Mutations in a nanobody against a Bacteroidota nucleotidyltransferase domain

The starting design is a 116-residue nanobody modelled with all three CDR loops against its target, a nucleotidyltransferase domain-containing protein from Bacteroidota. All structures and binding outcomes here are computed, not measured.

Target: MENTLNSLISSLKLLSNNKCYLFGSIIDENRNLKNDIDILILYKNENEPKIIREKLDQILILFPIHIIFLTYEEEDELNFIQRVNAVLI

Starting design: QVQLVESGGGLVQPGGRLRLSCAASGFWDDIDMVQWYRQSPGTERELVAAILLAYDIKDYGDSVKGRFTISRDNAKTTVYLEMNSLKPEDTATYYCSARYWGEKYWGRGTQVTVSS

Computed backbone of the complex, before any changes:
Amino acid sequence: MENTLNSLISSLKLLSNNKCYLFGSIIDENRNLKNDIDILILYKNENEPKIIREKLDQILILFPIHIIFLTYEEEDELNFIQRVNAVLI
Amino acid sequence: QVQLVESGGGLVQPGGRLRLSCAASGFWDDIDMVQWYRQSPGTERELVAAILLAYDIKDYGDSVKGRFTISRDNAKTTVYLEMNSLKPEDTATYYCSARYWGEKYWGRGTQVTVSS
């Protein structure tokens, strides 16, 4: 799990046009690591989610990772980051 | 694949009420977000309301805040838009969309006409 998380974080940091955040149980003080890794990825272009999933494909099949994709405009309206205390990667 | 079917549109007088339904078939448990959009001829689609299903986080466009309510019924795999205090400016084709693993799927739309 820790190696998978480190690989995921490293891969996400290479996405220069996308802000990526952790949220959910991985950042909770209870730290229940039996659950999914929850990731928020912000994007602009409609084709980006498919490209990003393809880049992460090998990591995604190894561990239950839940990715929410929001555009920057959608996040500005929803304020999801604040509501779930998401942490920038 | 996700399919979305809107219903509940119609003709209503100003001040009236309607409830739109967006019935989803397919991968309900994997849908992250459902949104309602509306569009009048010659305009761009406008976001009306959104719900992040797993988190029950809801948001509304400024022009409908306080009048419209988004909700869901998981047993029926359906998202609703309750529209109150309808105005002529709410006249539009209403579309639901669902985000499934980062991709948007769209319904065919339902017409709402607010006219005296």

Numbering is sequential along each chain. In CDR1, Asp32 and Met33 meet the target strand carrying His66, Ile68 and Leu70. In CDR2, Leu52, Tyr55 and Ile57 gather around target Phe80, with Tyr55 also reaching Phe23 and Ile68. In CDR3, Arg99 and Lys104 pair with target Glu74, and Trp101 lies against target Arg53. Each variant is compared with the parent, the best design so far.

1. Y55S, I57V and D59G together rank lower, and no reliable pose emerges. All three shrink CDR2 side chains, two of which cover target Phe80. Lost hydrophobic surface is a plausible cause, though no single mutation can be blamed.

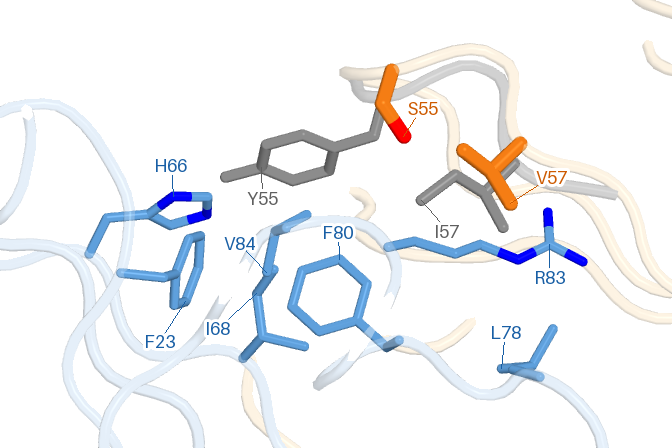
I57V and Y55S, overlaid on the parent's pose near target Phe23, Ile68 and Phe80, with old side chains gray, new ones orange and target residues blue. Throughout, dashed lines are the polar contacts of just the one model drawn; a bond that most other predictions lack is treated as absent in the text.

2. The variant with Q35H, Y55L and K58E also ranks lower, with its placement uncertain. Binder Gln35 and Lys58 only graze target Glu74 and Arg83 in the parent, so the largest contact at stake is that of Tyr55.

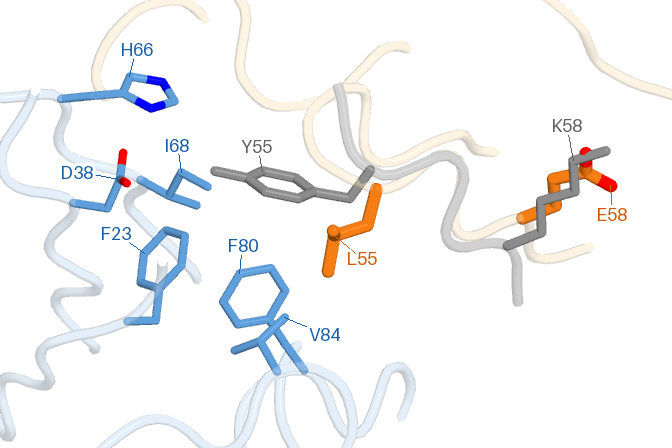
Y55L and K58E with target Phe23, Ile68 and Phe80.

3. Y55L alone ranks lower and is enough to leave the pose unresolved. Leucine is hydrophobic but shorter than tyrosine and lacks its ring and hydroxyl, suggesting that the site beside target Phe23 and Phe80 needs more than a greasy side chain.

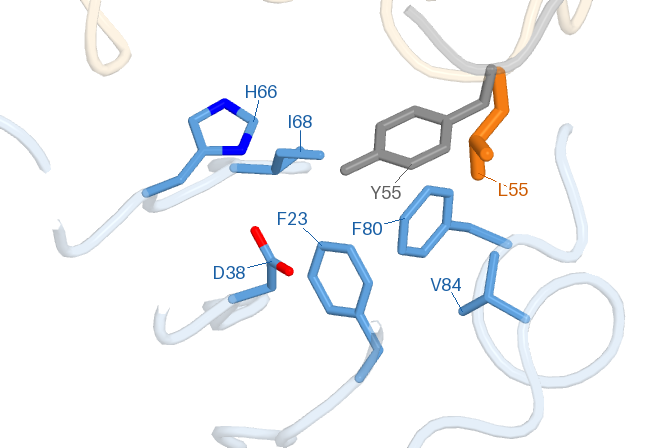
Y55L with target Phe23, Asp38, Ile68 and Phe80.

4. With R99K and Y100V in CDR3, the design ranks higher and becomes the parent. Lys99 keeps the arginine's salt bridge to target Glu74 and its hydrogen bonds to Tyr43 and the Phe69 backbone, giving up only the packing against Phe69. Binder position 100 makes no lasting contact either way, so the contacts do not explain the gain.

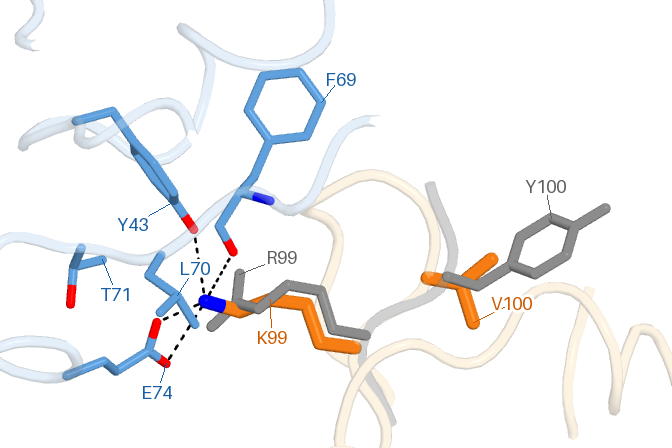
R99K and Y100V with target Tyr43, Phe69 and Glu74.

5. Combining A50P, Y55R and I57L gives a lower rank. Pro50 gains contact with target Leu78, and Leu57 keeps the isoleucine's partners. Arg55 turns the parent's hydrogen bond to target Asp38 into a salt bridge but leaves Phe23, Ile68 and Phe80, probably a poor exchange.

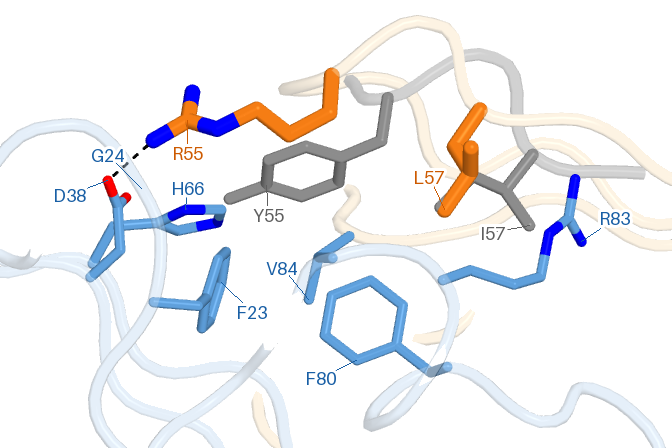
Y55R and I57L with target Phe23, Asp38, Phe80 and Arg83.

6. K58T with G102A ranks lower. The added methyl of Ala102 settles against target Tyr43, Glu46 and Pro49. However, binder position 58 loses its backbone hydrogen bond to target Arg83, and Lys99 loses its bond to the target Phe69 backbone, which may outweigh the new packing.

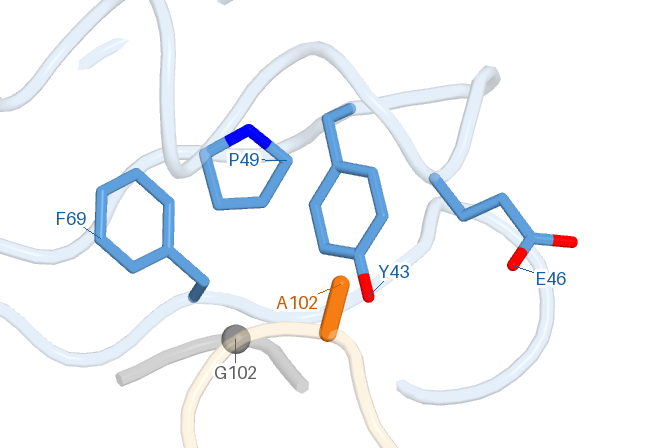
G102A with target Tyr43, Glu46, Pro49 and Phe69.

7. K104Y leaves the rank about level and is not kept. A hydrogen bond replaces this CDR3 residue's salt bridge to target Glu74. The charge appears dispensable, perhaps because binder Lys99 already pairs with that glutamate.

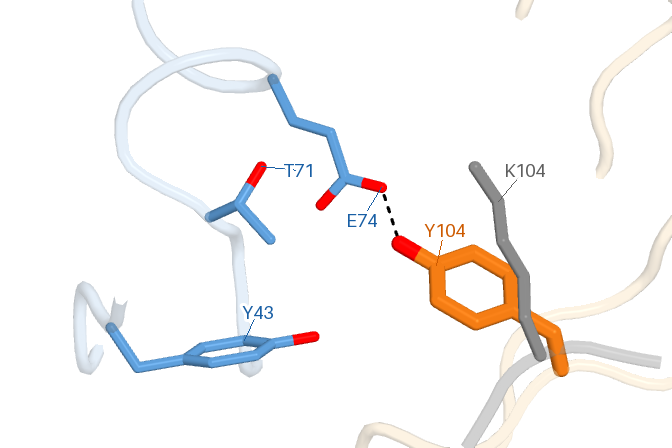
K104Y with target Tyr43, Thr71 and Glu74.

8. M33N plus D59Y ranks far lower and yields no dependable pose. In the parent, Met33 rests against target Leu70 and Glu74, while Asp59 forms a salt bridge with target Arg83. The variant removes both a nonpolar chain and a charge, and either loss could matter.

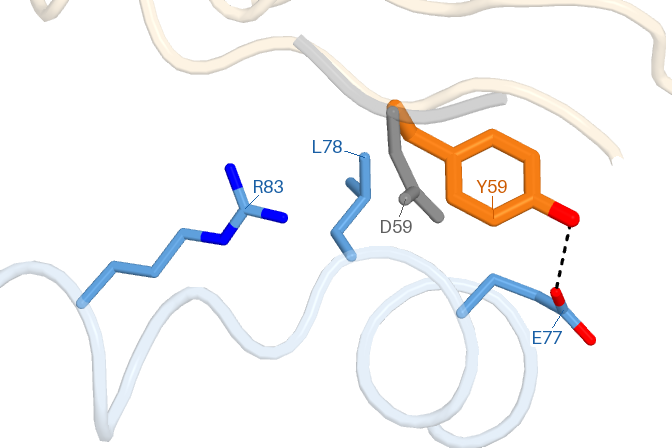
D59Y with target Glu77, Leu78 and Arg83.

9. A54N, W101D and G102A produce a variant that ranks higher, and all three are carried forward. Where Trp101 merely leans on target Arg53, Asp101 forms a salt bridge with it and also touches Pro49 and Phe69. Ala102 again nestles against target Tyr43, Glu46 and Pro49, while Asn54 has no stable partner. Charge pairing is a likely contributor, although this variant does not isolate it.

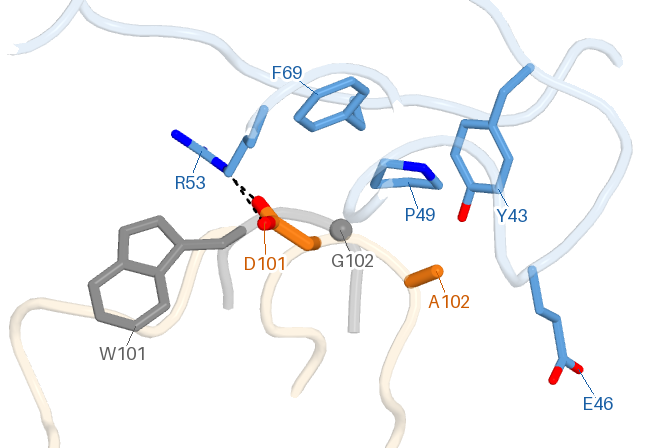
W101D and G102A with target Tyr43, Glu46, Pro49, Arg53 and Phe69.

10. The rank falls with A50Y and I57W. Tyr50 reaches target Leu78, but Trp57 trades target Phe80 for Val84. The hydrogen bonds from the binder's Lys58 backbone to target Arg83 and from Lys99 to the target Phe69 backbone disappear, suggesting that the larger rings shift the binder.

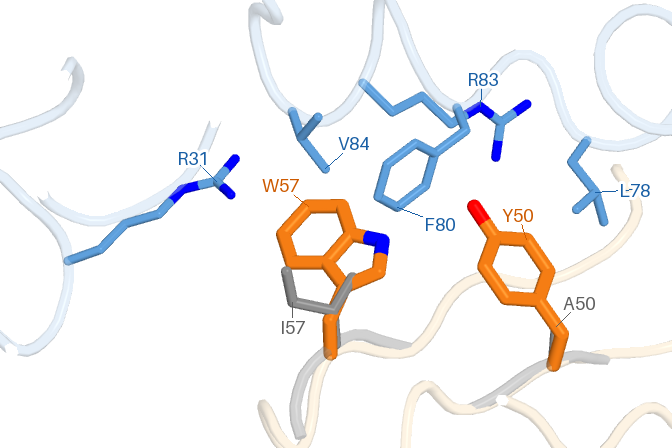
I57W and A50Y with target Leu78, Phe80, Arg83 and Val84, the parent overlaid on the new pose.

11. D101N on its own ranks far lower. Asparagine is nearly the same size as aspartate and still hydrogen-bonds to target Arg53, but the salt bridge goes, along with the contacts to Pro49 and Phe69. So large a drop from so small a change points to the negative charge as central.

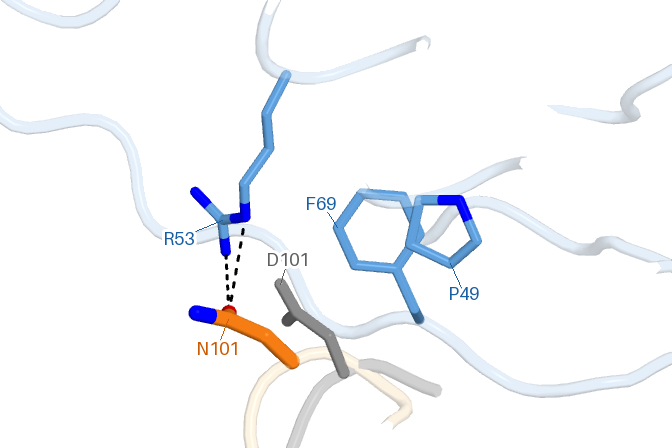
D101N with target Pro49, Arg53 and Phe69.

12. L52V, K58T and D101E rank about even with the parent, which stays. Glu101 preserves the salt bridge to target Arg53 and the contacts with Pro49 and Phe69, so a longer acid seems tolerated. Thr58 keeps the backbone bond to target Arg83, while Val52 retains target Leu78 but lets go of Ile68 and Phe80.

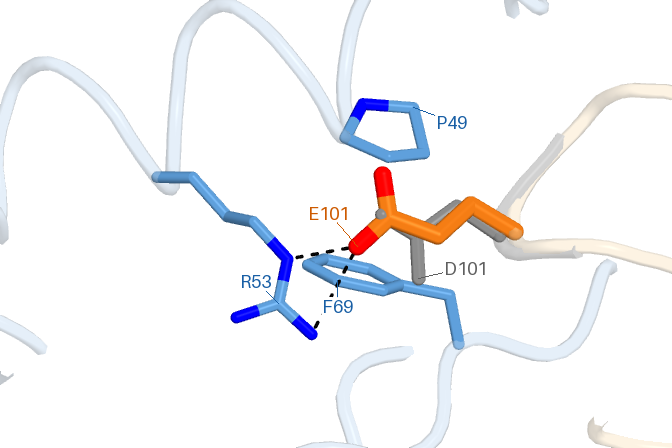
D101E with target Pro49, Arg53 and Phe69.

13. L52V, K99R and D101E rank far lower, without a trustworthy pose. Two of these mutations also occur in variant 12, which casts suspicion on K99R. The starting design accommodates Arg99, but in the altered CDR3 its bulkier tip may fit poorly among target Tyr43, Phe69 and Glu74.

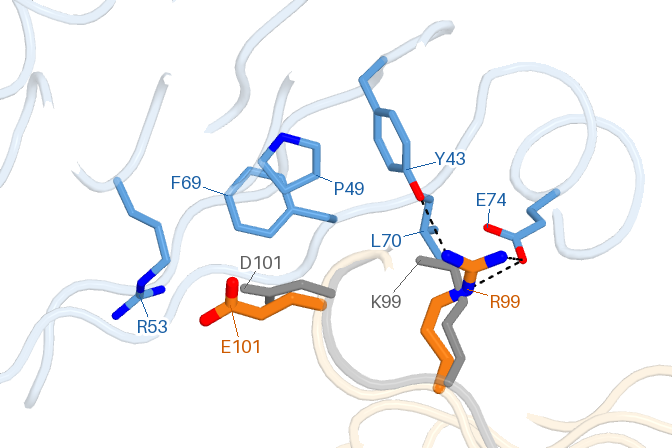
K99R and D101E with target Tyr43, Arg53, Phe69 and Glu74.

14. A variant carrying Y55N, I57T and D59P ranks far lower. Asn55 keeps the hydrogen bond to target Asp38 but loses Phe23 and Phe80, so that bond alone seems insufficient. Thr57 moves from target Arg83 to Val84, and Pro59 removes a like-charge approach to target Glu77. Binder Lys58 and Lys99 also lose their hydrogen bonds to target Arg83 and Phe69, respectively.

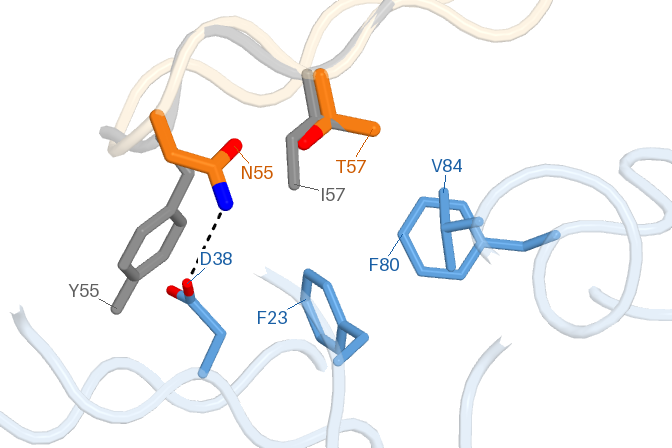
Y55N and I57T with target Phe23, Asp38, Phe80 and Val84, the parent overlaid on the new pose.

15. Pairing Y55I with I57E lowers the rank. Ile55 still touches target Phe23 and Phe80 but cannot hydrogen-bond to Asp38. Glu57 makes no salt bridge with nearby target Arg83, abandoning that residue and Phe80 for Val84. Tyrosine's dual role and a nonpolar position 57 may both be missed.

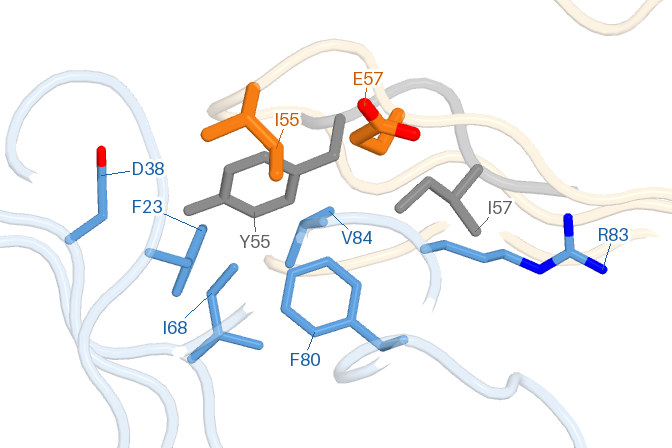
Y55I and I57E with target Phe23, Asp38, Phe80, Arg83 and Val84.

16. L52V by itself ranks higher and gives the new parent. Valine gives up target Ile68 but holds Leu78 and Phe80, and binder Ile57 gains target Val84. The shorter side chain may let CDR2 sit closer to this helix, although no net benefit appears alongside the other mutations of variant 12.

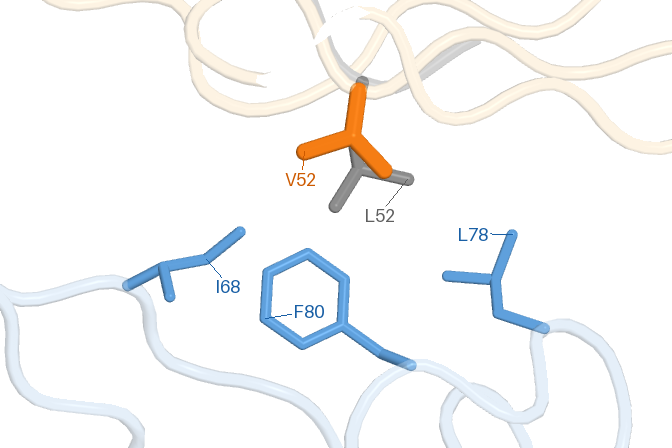
L52V with target Ile68, Leu78 and Phe80.

17. K58T alone makes essentially no difference to the rank and is not adopted. The hydrogen bond to target Arg83 survives, consistent with its coming from the binder's backbone, which both residues supply.

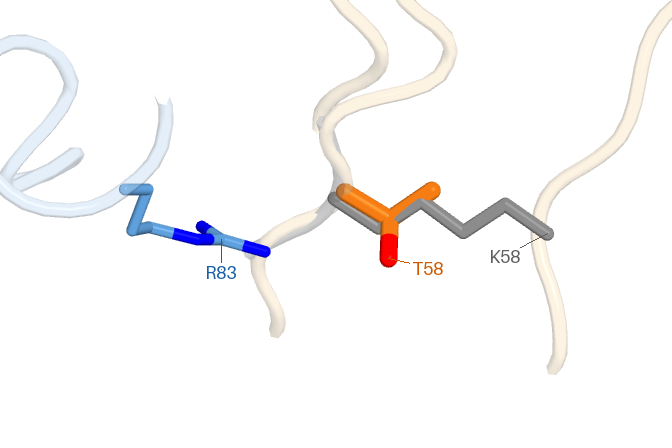
K58T with target Arg83.

The best design overall is variant 16, which carries L52V, A54N, R99K, Y100V, W101D and G102A. It ranks far higher than the start, and its interface is predicted with confidence.

Final design: QVQLVESGGGLVQPGGRLRLSCAASGFWDDIDMVQWYRQSPGTERELVAAIVLNYDIKDYGDSVKGRFTISRDNAKTTVYLEMNSLKPEDTATYYCSAKVDAEKYWGRGTQVTVSS

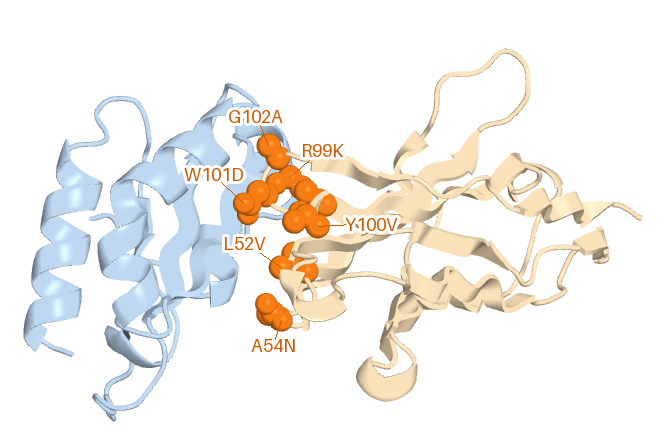
The final complex, with the target pale blue, the binder pale orange and side chains that differ from the start as orange spheres.

Against this target, the predictions favor a close-fitting, largely hydrophobic CDR2 and a charge-matched CDR3. In CDR2, they favor Tyr55, which joins ring contact with target Phe23 and Phe80 to a hydrogen bond with Asp38. Beside it, compact Val52 and Ile57 cover the target helix from Leu78 to Val84. In CDR3, they favor an acid at position 101 facing target Arg53, and lysine at 99 reaching target Tyr43, Glu74 and the Phe69 backbone. Ala102 fits against target Pro49, though its own benefit is not isolated. Binder positions 58 and 104 each tolerate a neutral replacement.

The predictions disfavor neutralizing binder position 101 or replacing Tyr55 with any residue tried. On the weaker evidence of combined mutations, they also argue against bulky or polar residues at 57, restoring arginine at 99, and replacing Met33 or Asp59.